The site considered here, on a peptidase A2 domain-containing protein from Paenibacillus, asks a binder to satisfy several kinds of chemistry at once. Exposed backbone needs hydrogen-bond partners, aromatic side chains offer surface to cover, and a small polar loop carries both an aspartate and an arginine, charges that are costly to bury without compensation. The binder is an antibody Fv. Its effects on binding are predicted by evaluating modelled interfaces, so neither structures nor outcomes are measured.

The target sequence is: MKIAYDGQLLTTDISVCYQGRTLQIKDIIIDTGSSRTVFSPDVLEEIGVTYENGDPVYEAYGVGGTVPFYTKVMDQIEIDALRIENVEIDVGILPKSHKGLLGLDILKTYGFTVDMEKLELRRPSATTSPT

The starting design is: VH: QVQLQQSGPRLVRPSQTLSLTCAISGDSVSNVLYGWSWIRQSPSRGLEWLGRTNYGTLWYNDYAVSVKSRITVNPDTSRNQFTLQLNSVTPEDTALYYCARQNAGDPRSRHVFDYWGQGTLVTVSS VL: QSALTQPASVSGSPGQSITISCTGTSSNVKNMNYASWYQQHPDKAPKVLLYEVSKRPSGVSSRFSGSKSGNTASLTISGLQAEDQADYHCSSKANAYSVVFGGGTKLTVL

Predicted starting complex, target first:
Amino acid sequence: MKIAYDGQLLTTDISVCYQGRTLQIKDIIIDTGSSRTVFSPDVLEEIGVTYENGDPVYEAYGVGGTVPFYTKVMDQIEIDALRIENVEIDVGILPKSHKGLLGLDILKTYGFTVDMEKLELRRPSATTSPT
Amino acid sequence: QVQLQQSGPRLVRPSQTLSLTCAISGDSVSNVLYGWSWIRQSPSRGLEWLGRTNYGTLWYNDYAVSVKSRITVNPDTSRNQFTLQLNSVTPEDTALYYCARQNAGDPRSRHVFDYWGQGTLVTVSS
Amino acid sequence: QSALTQPASVSGSPGQSITISCTGTSSNVKNMNYASWYQQHPDKAPKVLLYEVSKRPSGVSSRFSGSKSGNTASLTISGLQAEDQADYHCSSKANAYSVVFGGGTKLTVL
């Protein structure tokens, strides 16, 4: 699928589904330096994602100090033709008001290739399962 | 080739802070593919995962609910190690403490501990 | 109380096959897809035998196999040997980043 490059960051669009509501989130950063896929709470509030008592909570450290994060299970995430069901993602405020990071937890697990020449995010032979 | 070497005191008094260090060779504490965990073992509770630190654009800390109010796991990139601090210990914190490497990236294997330290028996007693 | 239930002990004779069970609560069915098994000899750290129910790390004997049915994972040791006498721990995912262990099973080889 086609990705965008703004001279600094690679981005793609991701659709998320939570409790029957679907949202397409634009300008998600493709981040091979992140082990975790993270979405901004402001964006996910549109489909009713909020912190609930009992959600796993943890802290992350970066620019601007410590930020609380929590984990939610999305019913589905769709990246072009790939649909991932019951996927755990993190929710937390990101630097520069970024909407989200697509991390290695998805990119590596599903074997995505980032093609800088063609600006594409690709999967090998779509049907290959991890062994 | 990856080795985890533990150090720290073996006797701690009640109400004090238990502090242990795990030195890493053959890998980096900031390797985005891995997390660095503390696990303890006692006859009454068996194995218990306590907490983890991992790097991935940000530093993340994840802690077991049972100890969340008392635990800190800190990375030290300059010495390539990570530490456990457990505050306000009681005799129920007496256990054999292990550090371990954990997969951080792939959620299908994220919960696997492939390299373990040698263990440190910590006794909490007056 | 452990979130994962294992028998306290099992025994077998050399050459036999034995199976150790690990049962989560009904709410843990999907988490048990990430079940792992560890062998621990006395005075040694645990060593991973299986992960993701049935996958063996490099260097682990094919005599160790794993399966899952519902919320129960099973470790099977075929061709039992004296050196298999050890404690066996199961674990599973609890949430995205946390892990729970079973109470452990002591295997005696008679």

Numbering runs sequentially along each chain and follows no antibody scheme. Binder residues carry HC or LC for the heavy or light chain, and residues without a prefix belong to the target. Each candidate is built from and compared with the best design so far, called the incumbent.

In the starting model, CDR-H2 supplies much of the interface. HC T57, HC W59 and HC N61 form backbone hydrogen bonds with G33, Y61 and E59, respectively, while HC Y60 rests against R36, Y58, A60 and F69. Salt bridges join HC D62 to R36 and LC K93 to E88, and CDR-H3 meets the helix bearing D105 and T109.

The first candidate, HC T57S/L58M, is predicted to bind better than the starting design. Serine at HC 57 keeps threonine's hydrogen bond to D31 and its backbone pairing with G33, gives up a further bond to the G33 backbone, and touches S34. Methionine at HC 58 retains leucine's contact with A60 but reaches F69 in place of Y61. Elsewhere, LC N95 gains a hydrogen bond to Y58, while CDR-H3 loses some contact. A smaller residue may fit the polar loop more easily, and a flexible one may suit F69, but their contributions cannot be separated. Both replacements are carried forward.

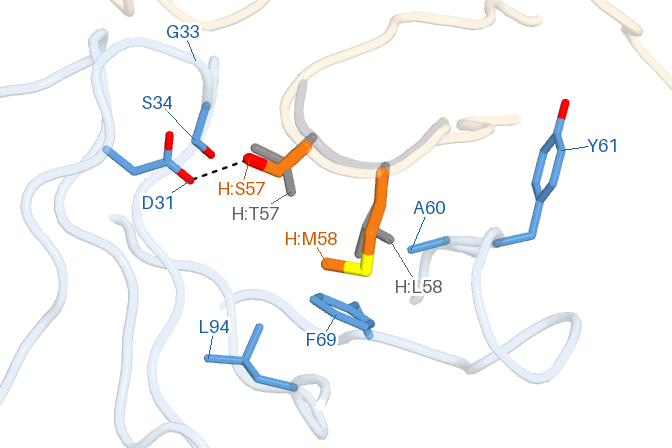
HC T57S/L58M is shown with target residues including D31, G33, S34, A60 and F69, with old side chains in gray, new ones in orange and the target in blue. These views use one predicted model apiece and draw its polar contacts as dashes; the discussion ignores those that don't recur across predictions.

With HC Y55H, the design is predicted to bind worse, and the incumbent stands. The tyrosine only grazes S35, and the histidine variant cannot be placed reliably, so the contacts do not explain the loss.

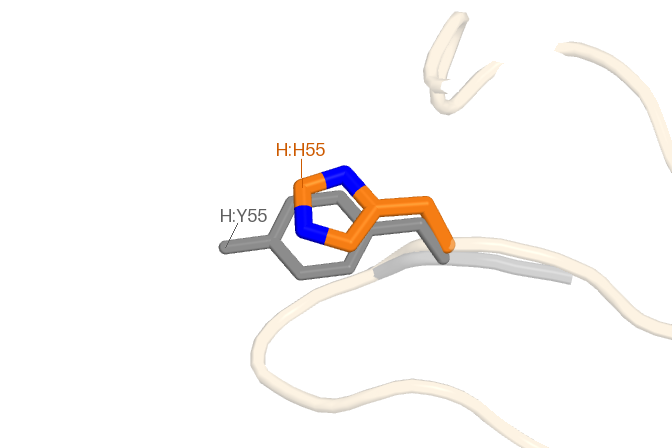
HC Y55H is shown with no target residue near enough to be drawn.

HC S57T/R108N is also predicted to bind worse. In the incumbent, HC S57 engages D31, G33 and S34, and HC R108 lies against T109. The candidate's geometry is uncertain. Restoring threonine's methyl group could crowd the loop, or shortening the arginine could cost contact with the helix. Neither replacement is kept.

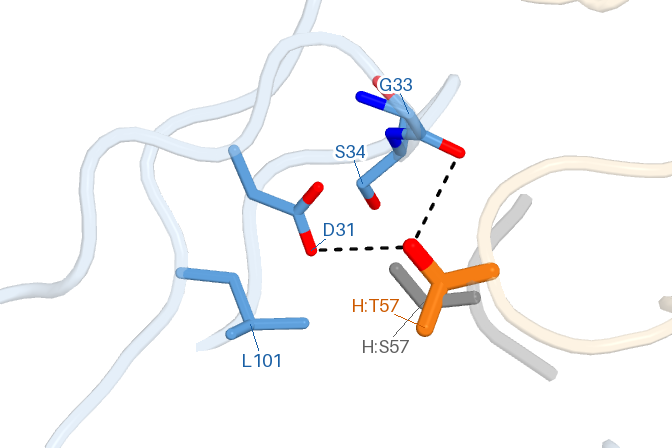
HC S57T is shown beside D31, G33, S34 and L101.

Combining HC M58I/Y60R gives a candidate that is predicted to bind far worse and is set aside. HC M58 and HC Y60 both cover A60 and F69 in the incumbent, and the tyrosine also lies against R36. No dependable arrangement emerges for the new residues. An arginine here would plausibly bring positive charge close to R36 while removing an aromatic surface, although the branched isoleucine may also contribute.

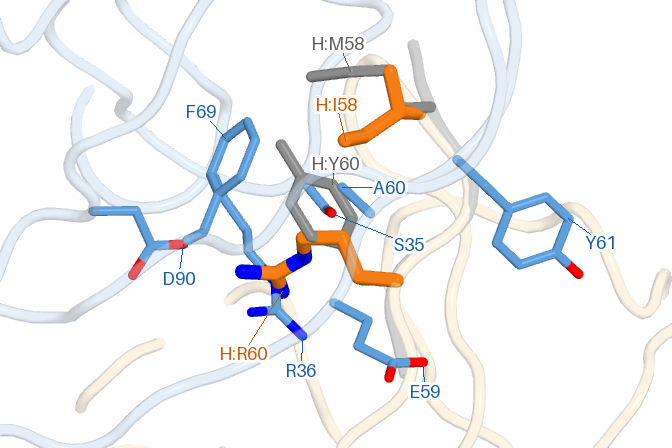
HC M58I/Y60R is laid onto the earlier design's pose, near target residues including R36, A60, Y61 and F69.

HC D106I/LC N95L, which changes both chains, is predicted to bind far worse. HC D106 makes only marginal contact with T109, whereas LC N95 touches P56 and hydrogen-bonds to Y58. Both polar residues become hydrophobic, which may be unfavorable at these positions, but the new contacts are too uncertain to establish a cause. The incumbent is unchanged.

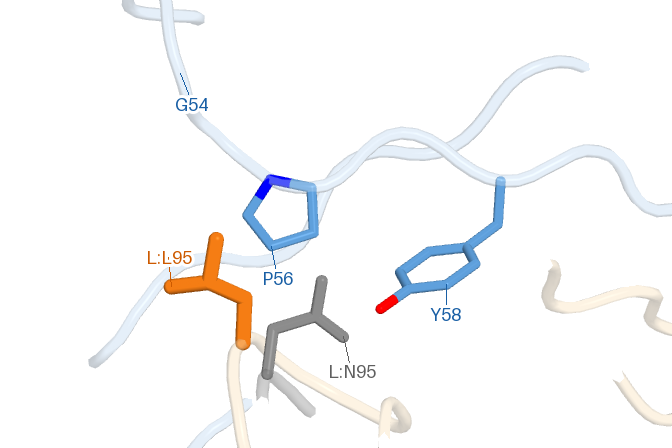
LC N95L is shown with G54, P56 and Y58.

The single replacement HC W59R is predicted to bind far better and yields a new incumbent. Arginine does what tryptophan did, pairing with the backbone of Y61 and lying against that residue. The differences appear elsewhere: HC V32 gains contact with S34, S35 and L104, while HC N54 loses its hydrogen bond to R36, HC M58 leaves A60 and HC R108 leaves T109. Arginine can interact favorably with an aromatic ring, and removing the bulky indole may let neighboring loops settle differently. The gain belongs to this replacement, though either mechanism remains an inference.

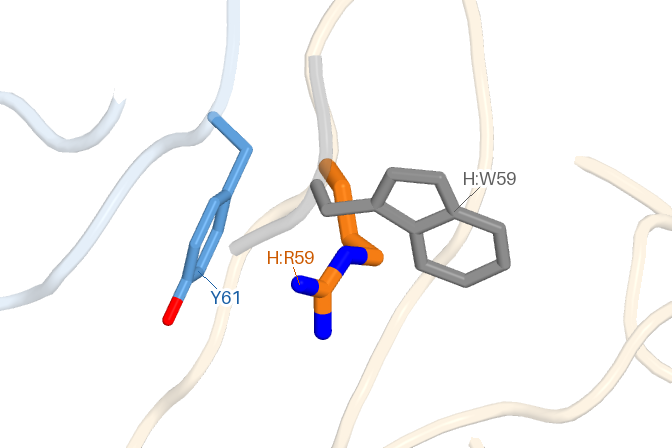
HC W59R is shown beside Y61.

The candidate HC Y60N/G105Y is predicted to bind far worse. HC Y60 now hydrogen-bonds to S34 as well as covering R36, A60 and F69, and HC G105 pairs with the backbone of D105. The model cannot place the variant with assurance. Asparagine probably covers less of the patch, and a tyrosine may not fit where glycine approaches the helix so closely. Both replacements are discarded.

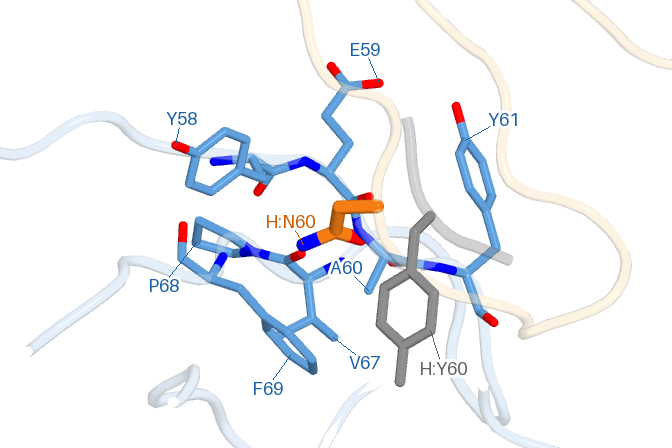
HC Y60N is laid onto the earlier design's pose, among target residues including Y58, A60, Y61 and F69.

A design bearing HC Y60V/P107K is predicted to bind worse and is not retained. Valine touches R36, Y58 and A60 but lacks tyrosine's contact with F69 and its hydrogen bond to S34. Lysine trades proline's contact with D105 for hydrogen bonds to T109 and Y110. The new bonds do not bring a net gain, perhaps because valine is too short to span the surface that tyrosine covers.

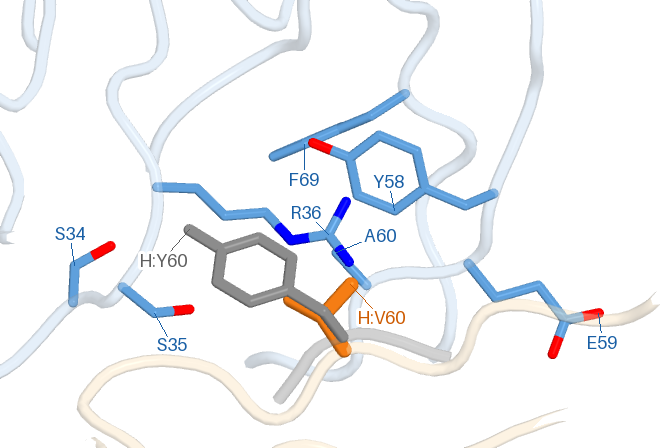
HC Y60V is shown with target residues including S34, R36, Y58, A60 and F69.

On its own, LC N95K is predicted to bind worse, so asparagine stays. The contact with P56 and hydrogen bond to Y58 give way to a glancing approach to G54 and P56, and neighboring LC A96 shifts from E88 toward P56 and T71. The long, charged side chain seems to find no useful partner on this part of the target.

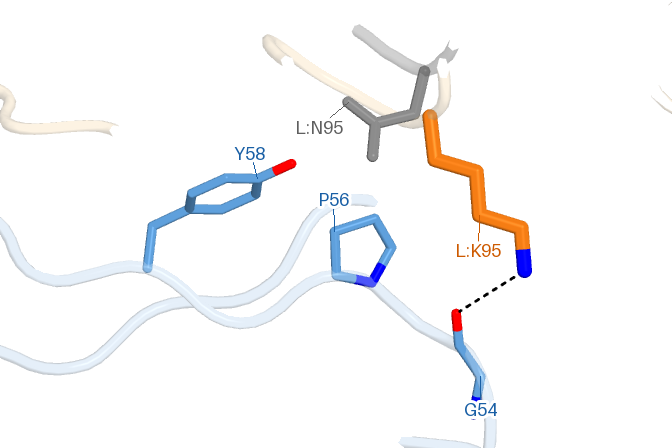
LC N95K is shown near G54, P56 and Y58.

HC N54E/LC N95Q is predicted to bind better, and both replacements enter the incumbent. Glutamate at HC 54 preserves the hydrogen bond to S35 and adds a salt bridge with R36. Glutamine at LC 95 stays against P56 without bonding to Y58, so that bond is apparently dispensable in this setting. LC A96 gains contact with P56 and T71, while HC K68 loses its bond to the V57 backbone. Charge pairing with R36 is an attractive explanation, but neither replacement is tested alone.

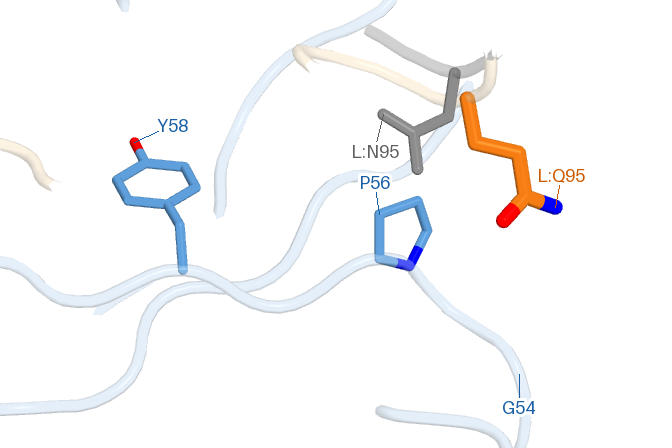
LC N95Q is shown alongside G54, P56 and Y58.

When HC L33W/N61Q is introduced, the design is predicted to bind far worse. Tryptophan meets K108 as leucine did, and glutamine keeps the backbone pairing with E59 but loses asparagine's contact with Y61. HC S57 also sits less closely against G33. These modest changes do not account for so large a loss, and the incumbent remains.

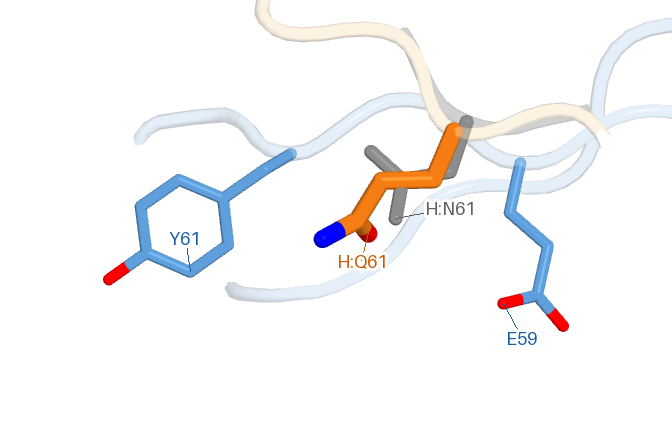
HC N61Q is shown with E59 and Y61.

HC V32M/S57Y is predicted to bind far worse and is dropped. Valine at HC 32 touches G33, S34, S35 and L104, of which methionine retains only G33. Tyrosine at HC 57 abandons serine's hydrogen bonds to D31 and G33 and lies instead against L94, P95 and L101. The bonds from HC Y60 to S34 and from HC G105 to D105 disappear too. The added bulk appears to disrupt the close fit around the polar loop, with effects that spread across the interface.

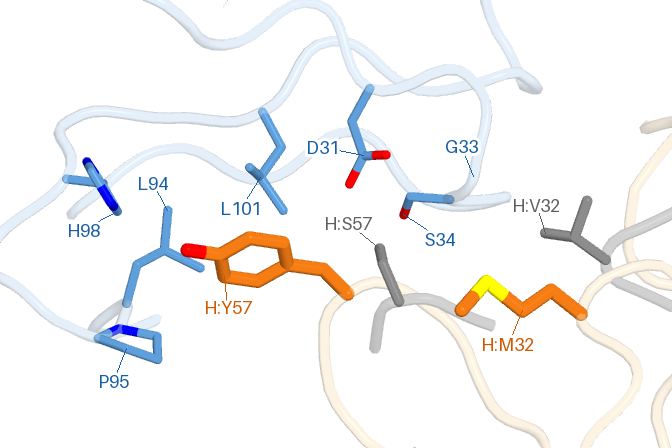
HC V32M/S57Y is shown with target residues including D31, G33, S34, L94, P95 and L101.

The pair HC Y60N/LC Y97R produces a candidate that is predicted to bind far worse. Both tyrosines lie against R36 and Y58 in the incumbent, with HC Y60 hydrogen-bonding to S34 and LC Y97 to D90. The variant's placement is unresolved. Arginine might in principle pair with D90, but it could also be repelled by R36, and the shared aromatic cover is removed. The tyrosines are retained.

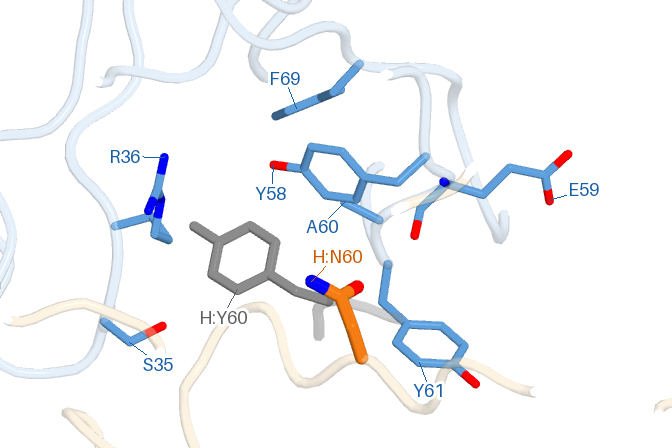
HC Y60N is shown among target residues including S35, R36, Y58, A60 and F69.

HC S57T/R59W restores the starting residues at both positions and is predicted to bind far worse. Threonine keeps the bond to D31 and the backbone pairing with G33, but loses serine's other contacts with G33 and touches L101. Tryptophan keeps its backbone pairing with Y61 but no longer rests against it, and HC Y60 loses its bond to S34. The result agrees with the earlier gain from HC W59R, although threonine may share responsibility. Neither reversion is kept.

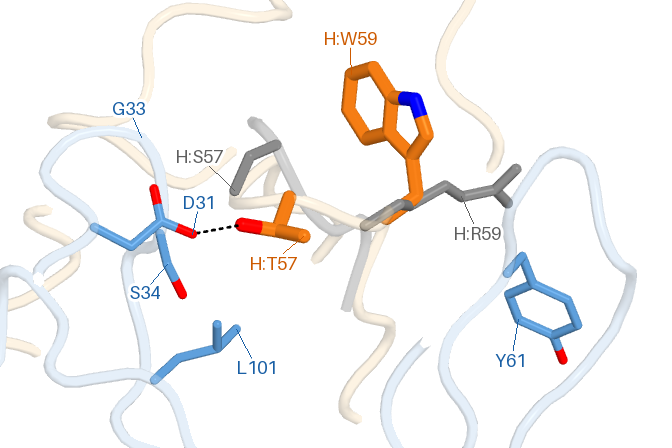
HC S57T/R59W is shown with D31, G33, S34, Y61 and L101.

The best design overall therefore carries HC N54E/T57S/L58M/W59R and LC N95Q. It is predicted to bind far better than the starting design, and its interface is modelled with confidence.

Its sequence is: VH: QVQLQQSGPRLVRPSQTLSLTCAISGDSVSNVLYGWSWIRQSPSRGLEWLGRTEYGSMRYNDYAVSVKSRITVNPDTSRNQFTLQLNSVTPEDTALYYCARQNAGDPRSRHVFDYWGQGTLVTVSS VL: QSALTQPASVSGSPGQSITISCTGTSSNVKNMNYASWYQQHPDKAPKVLLYEVSKRPSGVSSRFSGSKSGNTASLTISGLQAEDQADYHCSSKAQAYSVVFGGGTKLTVL

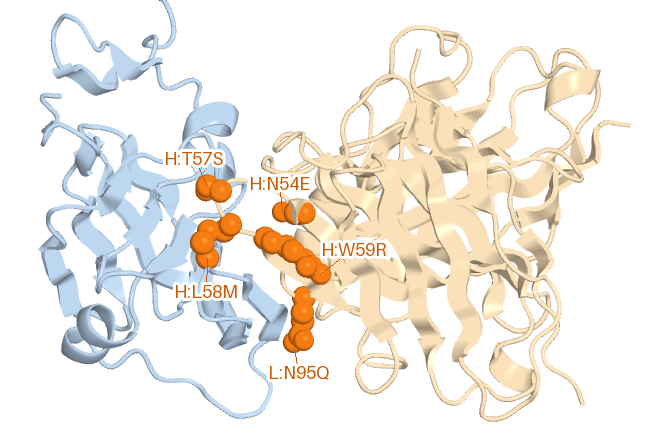
The whole final complex is shown with the target in pale blue, the binder in pale orange and the side chains that differ from the start as orange spheres.

The predictions favor a binder whose CDR-H2 pairs with the target backbone at G33, E59 and Y61. Along that segment, the clearest preference is for arginine over tryptophan at HC 59, beside Y61. Evidence from paired replacements also supports a small hydroxyl residue at HC 57 for D31, methionine at HC 58 against F69, and tyrosine at HC 60 reaching from S34 and R36 to F69. Around R36, the favored design places acids at HC 54 and HC 62, together with a tyrosine at LC 97 that also bonds to D90. A compact valine at HC 32, glycine at HC 105, lysine at LC 93 opposite E88 and a neutral amide at LC 95 beside P56 complete the interface.

The same predictions argue against histidine at HC 55 and lysine at LC 95. With less certainty about the individual replacements, they also disfavor added bulk against the loop from D31 to S35, larger residues at HC 33 and HC 61, and exchanging the tyrosines around R36 for short or positively charged side chains.